Editing a minibinder against ribonuclease P protein

The target is the ribonuclease P protein component from Pseudomonadota: MQRTRQRLTRAHRLLRPQEYAAAMKGGPKSRDECFNAFAHANALNHGRIGLAVSRRVSLKAVVRNRIKRQVRESFRQHQALLAGLDVVVVAQARAAAVPRALIGLSLRTHWEHIAHRCKKS

The starting binder is a helical miniprotein of 94 residues: QSLKEEYREIFDIFAEIFGFDPSDIPEDFYSQYDFDSPDFDEELFMSEFAKILLRAAKKQGYSKEELLEFVKEFAKNMGAGGLYESLLKVIKEQ

A model of the two together, with the target as the first chain:
């Protein structure tokens, strides 16, 4: 069964709609063909992520779950950069159509952009 | 992208974030309407759609006000031809 798995703990997830709304309110926004990313500073010593991948991206649950895992893995790999931020990522339709490497590049670019703007206030 | 797909996306995002069950929207809900007809009554459709969202949110323990706050922030940040702004108005009227 599992294993290992690289899931983020509940402490690293946005769990309530109000947390999503707060992360989208008044902070930097970064958009490309694969994702819209939003962030705001939190009062924690680590980052948190909320994400949404709708059936508009893919009707296949296996594809949507793959994209969710790719986003979470990238977030985990960039925790030092994203420490102190609440981040929301909404997948766009193109995310189901591009190779894994381009997903990784898109996400890394978004993380750098939102982190730079949140920390440069 | 079709108007029907835009409304499906809205429900999917809300379901992900609020924790709705797949059964919270009837399987045939969207097929009851012809979105491409010039006689399509979007106001009536949105009223029924808003009732579904409110009922699903309430089932998960969220108030109407919590749902409205979320829709307000999404409307500001997720352009969809004003659909989120229209939905916000319709939910307020429920």
């Amino acid at each position: 069964m599992q294993r290992t798995r690289q899931r983020l703990t509940r402490a690293h997830r946005l769990l309530r709609p109000q947390e999503y709304a707060a992360a989208m309110k008044g902070g930097p926004k970064s958009r490309d063909e694969c994702f819209n990313a939003f962030a705001h500073a939190n009062a924690l010593n680590h980052g948190r992520i909320g994400l949404a991948v709708s059936r508009r991206v893919s009707l296949k649950a296996v594809v949507r779950n793959r994209i969710k895992r790719q986003v979470r893995e990238s977030f985990r790999q960039h925790q030092a950069l994203l420490a102190g931020l609440d981040v929301v990522v909404v997948a766009q339709a193109r995310a189901a159509a591009v190779p894994r490497a381009l997903i990784g590049l898109s996400l890394r670019t978004h993380w750098e952009h939102i982190a730079h703007r949140c920390k440069k206030s | 992208q079709s108007l029907k797909e835009e409304y499906r996306e809205i429900f999917d995002i809300f379901a992900e974030i609020f924790g709705f069950d797949p059964s919270d929207i009837p399987e045939d809900f969207y097929s009851q309407y012809d979105f491409d007809s010039p006689d399509f009554d979007e106001e009536l459709f949105m009223s029924e759609f808003a009732k579904i969202l409110l009922r699903a949110a309430k089932k998960q323990g969220y108030s109407k006000e919590e749902l409205l706050e979320f829709v307000k922030e999404f409307a500001k940040n997720m352009g969809a031809g004003g659909l989120y702004e229209s939905l916000l108005k319709v939910i307020k009227e429920q």

The site on the target includes a helix bearing P17, Q18, Y20, A21 and M24, followed by K25, and strand residues such as K29, F38, A52 and V90. Beside them lies a positively charged loop containing S54, R55 and R56.

Every structure here, and every gain or loss in binding, is a computed estimate and not a measurement. Each variant is compared with the parent sequence, the best design up to that point. The first parent is the starting binder, which the modelling cannot place on the target with confidence.

Would the E73N variant bind better or worse than the parent sequence? The binder's E73, in helix 3, has no reliably known partner. The prediction is worse. The shorter, neutral asparagine leaves the placement uncertain, so no contact explains the drop.

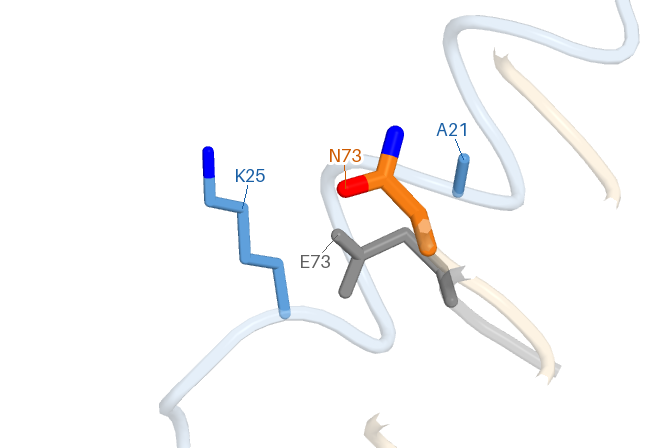
E73N near target A21 and K25, with the old side chain in gray, the new one in orange and target residues in blue. Only one of the repeated predictions is pictured each time, with dashes for its possible hydrogen bonds; only those that persist from model to model count as bonds in the text.

How does E16R+F70I alter recognition of the target? The binder's E16 is in helix 1 and F70 in helix 3, neither with dependable contacts. Predicted recognition worsens. The pair reverses a charge and removes an aromatic ring, but without a trustworthy pose neither change can be singled out.

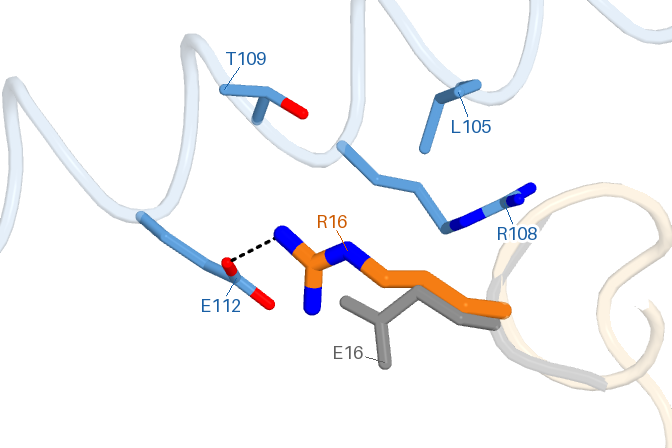
E16R in superposed models, with target L105, R108, T109 and E112.

Is D12E+E73D an upgrade for binding? The binder's D12, in helix 1, has no established partner, and nor does E73. No, it is a predicted downgrade. Both charges are kept while one side chain lengthens and the other shortens, and the binder still finds no definite position.

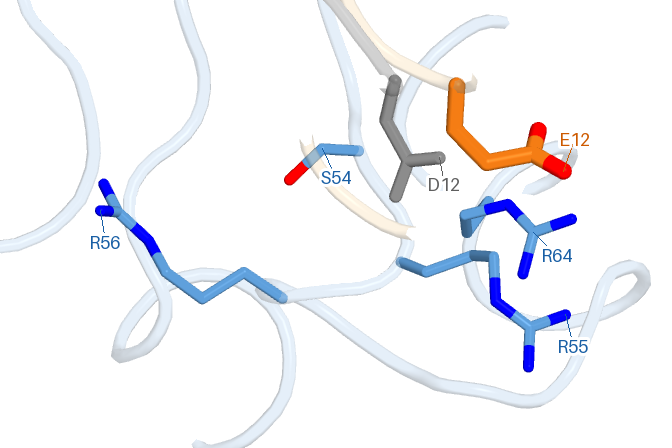
D12E with target S54, R55, R56 and R64.

Would D12A bind better or worse than the parent sequence? The aspartate's contacts are still unknown. Binding is predicted to be worse. Losing an acid might matter against so basic a target, but the pose remains too uncertain to show it.

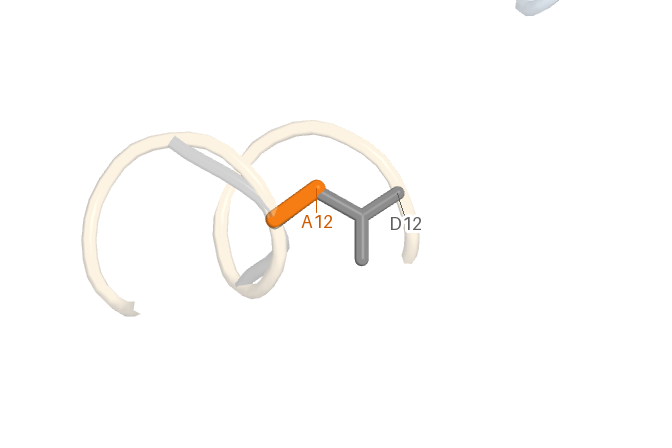
D12A in superposed models, with no target residue close enough to draw.

How does F11Y+D12W+F18T change recognition? All three binder positions lie in helix 1, with no contacts that can be trusted. Modelled recognition worsens. The variant is also poorly placed, leaving its cause unclear, and the starting sequence remains the parent.

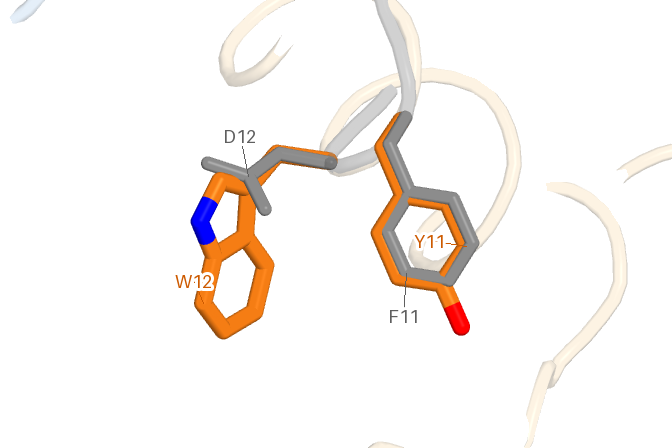
D12W and F11Y in superposed models, with no target residue close enough to draw.

Is R8L an upgrade? The binder's R8 sits in helix 1, again without an assignable partner. Yes, it is a predicted upgrade, and it is carried forward. The binder now has a credible pose, in which L8 just brushes target R55. So light a contact probably adds little itself. More plausibly, a moderately sized, uncharged side chain is easier to accommodate beside this basic loop than a long, positive one.

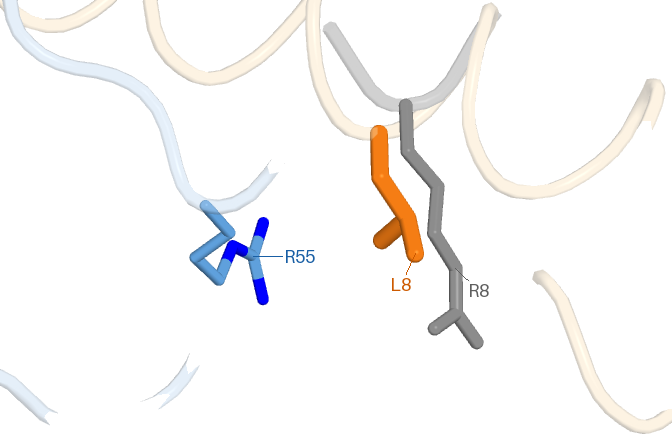
R8L beside target R55.

Would E16Q+G81E bind better or worse? The binder's E16 rests against target A52 and forms a salt bridge with K68, while G81, in a loop, has no lasting contact. The prediction is better, and both edits join the parent sequence.

Q16 keeps A52 and exchanges the salt bridge for a hydrogen bond to the backbone of target V53. An amide can donate a hydrogen bond as well as accept one, which may suit this strand. E81 stays clear of the target, and contact with target M24 passes from binder F74 and N77 to F70 and E73. Neither edit is tested alone.

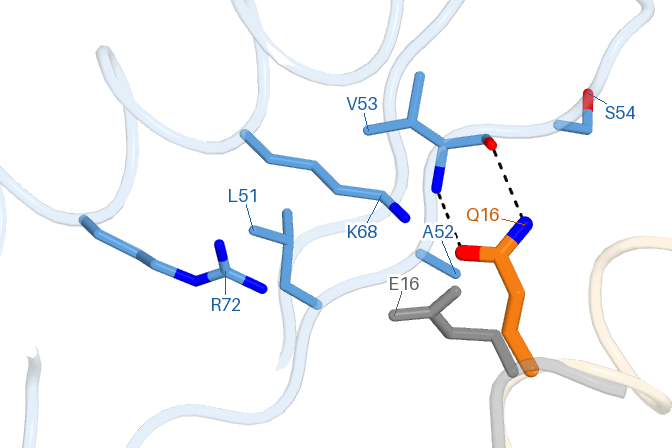
E16Q with target L51, A52, V53, S54, K68 and R72.

How does Q16G affect recognition? The binder's Q16 lies against target A52 and bonds to the V53 backbone. Predicted recognition worsens sharply, and the binder can no longer be placed reliably. Glycine has no side chain for either contact and tends to loosen helices, and both effects may contribute.

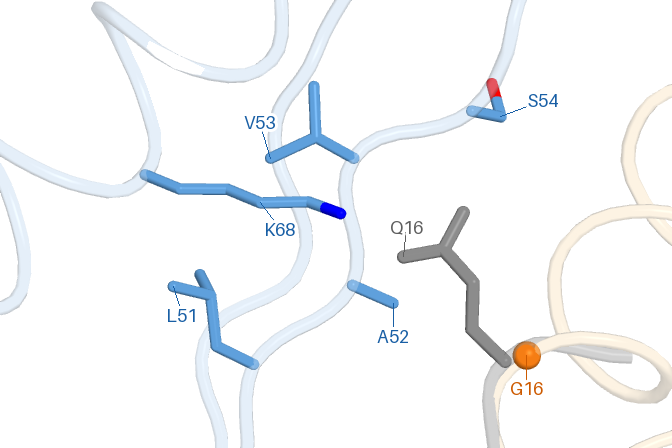
Q16G in superposed models, with target L51, A52, V53, S54 and K68.

Is D12Q+F18D+F70W an upgrade? The binder's D12 touches target S54 and R55, holding R55 by both a salt bridge and a hydrogen bond to its backbone. Binder F18 meets target P17, and F70 covers P17, Y20 and M24. No, it is a large predicted downgrade, with no dependable pose. Losing the acid, putting a charge against proline and enlarging a contacting ring could each do harm.

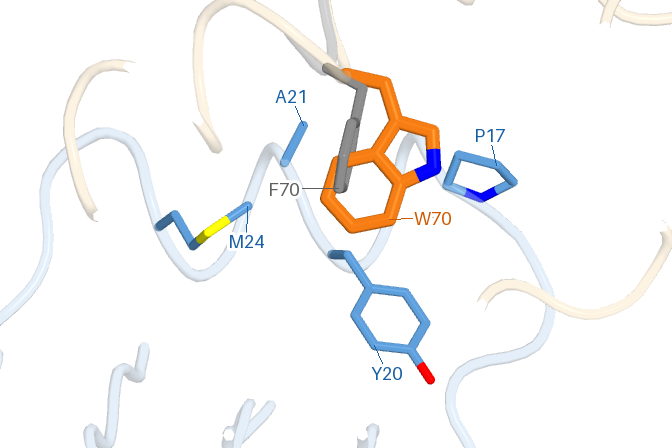
F70W in superposed models, with target P17, Y20, A21 and M24.

Would E42R bind better or worse than the parent sequence? The binder's E42, in helix 2, makes no persistent contact with the target. Binding is predicted to be better, and the edit is kept. R42 makes no persistent contact either, so the interface does not explain the gain. An effect within the binder is possible.

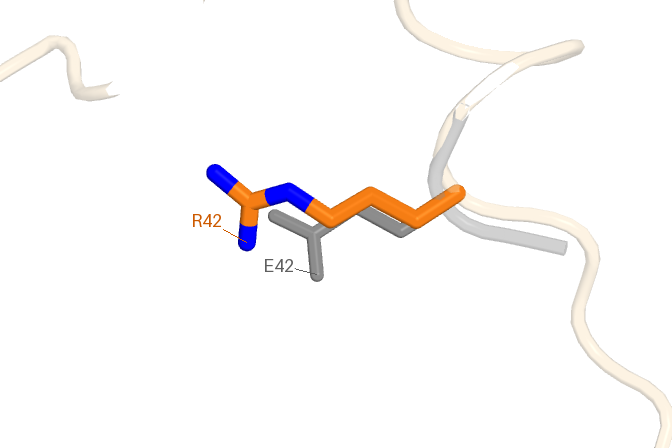
E42R, with no target residue close enough to draw.

How does E9T+N77I alter recognition? The binder's E9, in helix 1, lies along target R56 and forms a salt bridge with it. N77, in helix 3, hydrogen bonds to target K29 and the M24 backbone and leans on F38. Modelled recognition becomes much worse, and the pose turns uncertain. Threonine lacks the charge and isoleucine the hydrogen-bonding groups, so the variant probably gives up polar anchors on two helices at once.

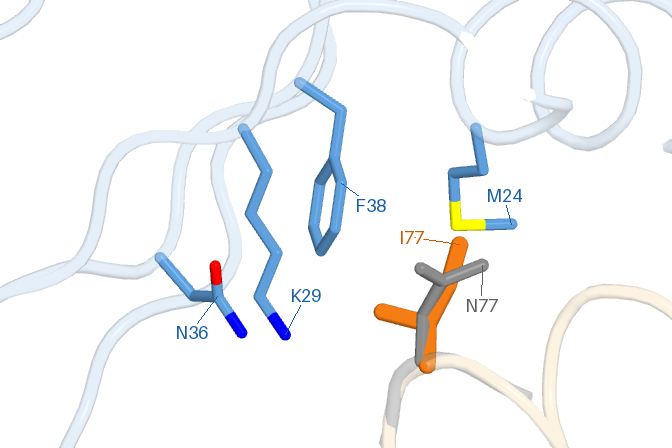
N77I with target M24, K29, N36 and F38.

Is E66T+V71G+F74Y an upgrade? All three are in the binder's helix 3. E66 forms a salt bridge with target R16 and touches Q18, V71 has no steady partner on the target, and F74 grazes M24. Yes, it is a predicted upgrade, and all three edits are carried forward.

T66 gives up the salt bridge, nestles against target P17 and Q18, and hydrogen bonds to Q18. G71 remains out of contact and Y74 still only grazes M24. Binder E69 gains target A21, while F70 loses P17 and M24, and E73 loses M24. Threonine's methyl and hydroxyl may suit a proline next to a glutamine, but the credit cannot be divided among the edits.

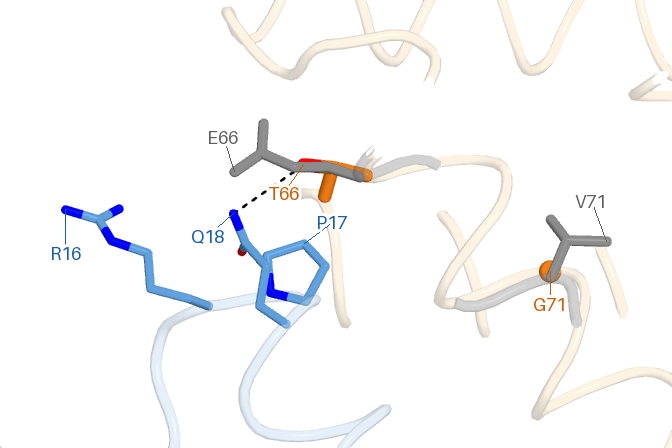
E66T and V71G with target R16, P17 and Q18.

Would L8Y+F18L bind better or worse? The binder's L8 skims target R55, and F18 sits against target P17. The prediction is far worse. Y8 has no stable contact, while L18 still reaches P17. Elsewhere, binder E9 loses target S54 and F70 loses A21. Losses on both helices suggest that the bulkier tyrosine, the smaller leucine or both shift how the binder sits.

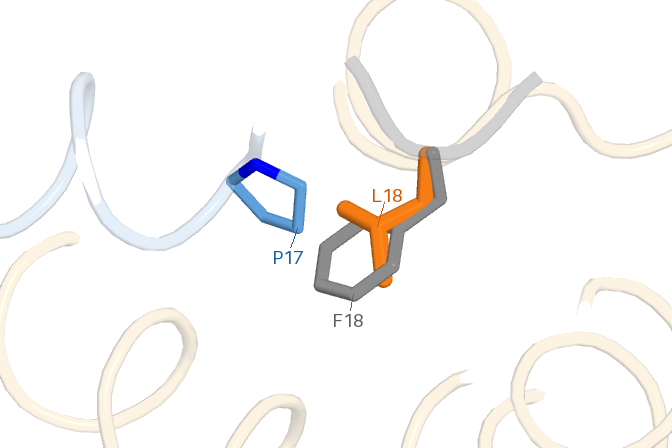
F18L beside target P17.

How does L8K+D12E+F70W change recognition? The binder's L8 lightly meets target R55, D12 grips R55 and touches S54, and F70 now rests on Y20 and A21. Predicted recognition worsens greatly, and no reliable placement remains. Lysine restores a positive charge near R55, glutamate may overreach the bonds that aspartate makes, and tryptophan may crowd the target helix. Any of these could be responsible.

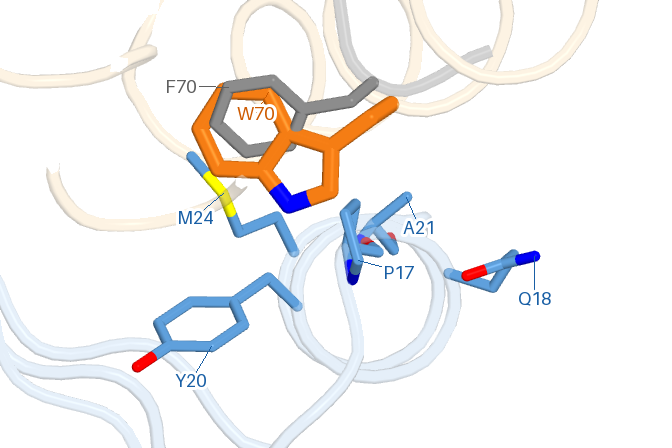
F70W in superposed models, with target P17, Q18, Y20, A21 and M24.

Is Q16L+Y74S+N77Q an upgrade? The binder's Q16 contacts target A52 and the V53 backbone, Y74 brushes M24, and N77 engages the M24 backbone, K29 and F38. No, it is a steep predicted downgrade.

L16 touches target A52 and S54 but cannot make the hydrogen bond, and S74 still brushes M24. Q77 keeps K29 and F38 and touches M24 without bonding to its backbone. Binder E9 loses S54 and its salt bridge with R56, and I13 loses A52. The two missing backbone bonds are a plausible cause, though the edits are not separated.

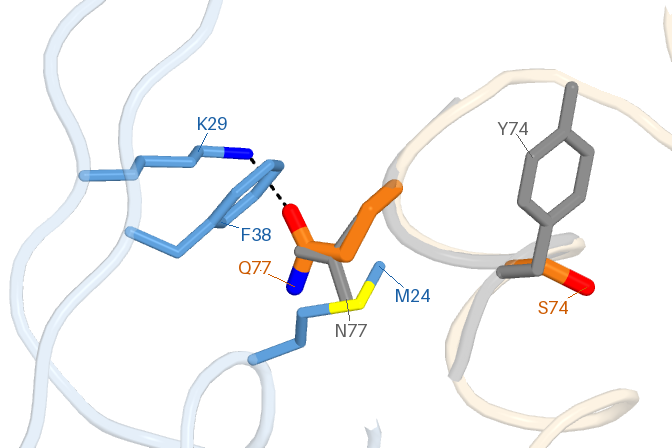
N77Q and Y74S with target M24, K29 and F38.

Would E73D bind better or worse than the parent sequence? The binder's E73 lies across target A21 and K25. Binding is predicted to be far worse. D73 gains a salt bridge with K25, and binder N77 gains packing against M24, but both position 73 and E69 lose A21. Glutamate's extra carbon probably helps cover that small nonpolar patch, which would also fit the earlier result with the similarly short asparagine.

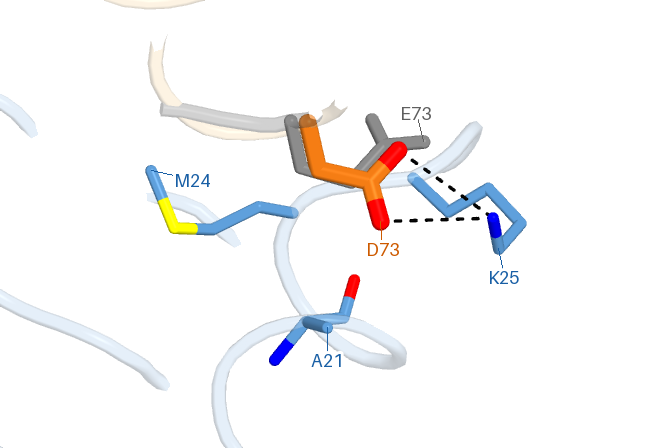
E73D with target A21, M24 and K25.

How does E9Q+D12A alter recognition? The binder's E9 and D12 both touch target S54 and form salt bridges with R56 and R55 respectively. Modelled recognition worsens markedly. Q9 still lies against R56 and hydrogen bonds to it, but A12 only skims S54. Both salt bridges and the bond to the R55 backbone are gone, suggesting that neutral side chains serve this loop poorly.

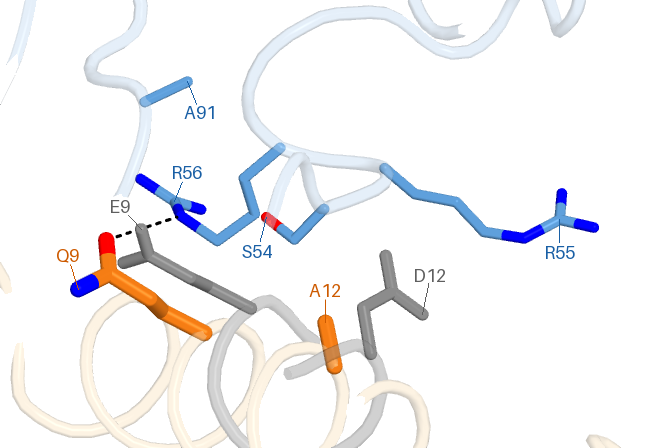
E9Q and D12A with target S54, R55, R56 and A91.

The best design overall carries R8L+E16Q+E42R+E66T+V71G+F74Y+G81E. It is predicted to bind far better than the start, with a confidently modelled interface.

Its sequence is: QSLKEEYLEIFDIFAQIFGFDPSDIPEDFYSQYDFDSPDFDRELFMSEFAKILLRAAKKQGYSKETLLEFGKEYAKNMGAEGLYESLLKVIKEQ

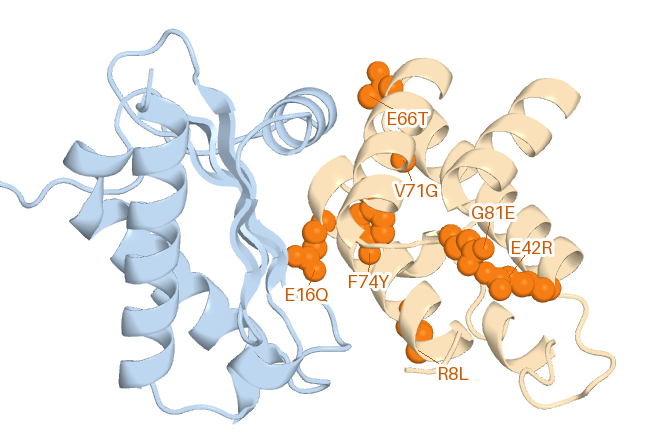
The final complex, with the target in pale blue, the binder in pale orange and side chains that differ from the start as orange spheres.

What does this target want from a binder? On helix 1, the predictions favor acids at binder positions 9 and 12, facing target R56 and R55, and glutamine at 16 to bond with the V53 backbone. Leucine is the favored residue among those tried at 8. Nonpolar binder residues fill in nearby, with I13 on target A52, I17 on P17 and Y20, and F18 on P17. Outside the helices, binder Q1 bonds to R56 and Y62 touches P17.

On helix 3, the favored arrangement has a small polar T66 at target P17 and Q18, F70 on Y20 and A21, and the long glutamates E69 and E73 over A21. The short amide of binder N77 bonds to K29 and the M24 backbone, while M78 covers F38 and V90.

The predictions argue against glycine at binder position 16 and a shorter side chain at 73. With less certainty, since these edits mostly come in groups, they also disfavor a positive charge at 8, neutralizing 9 or 12, tryptophan at 70 and replacing F18 or N77. They tend to favor backbone hydrogen bonds and close fit, and an extra salt bridge does not guarantee a better design.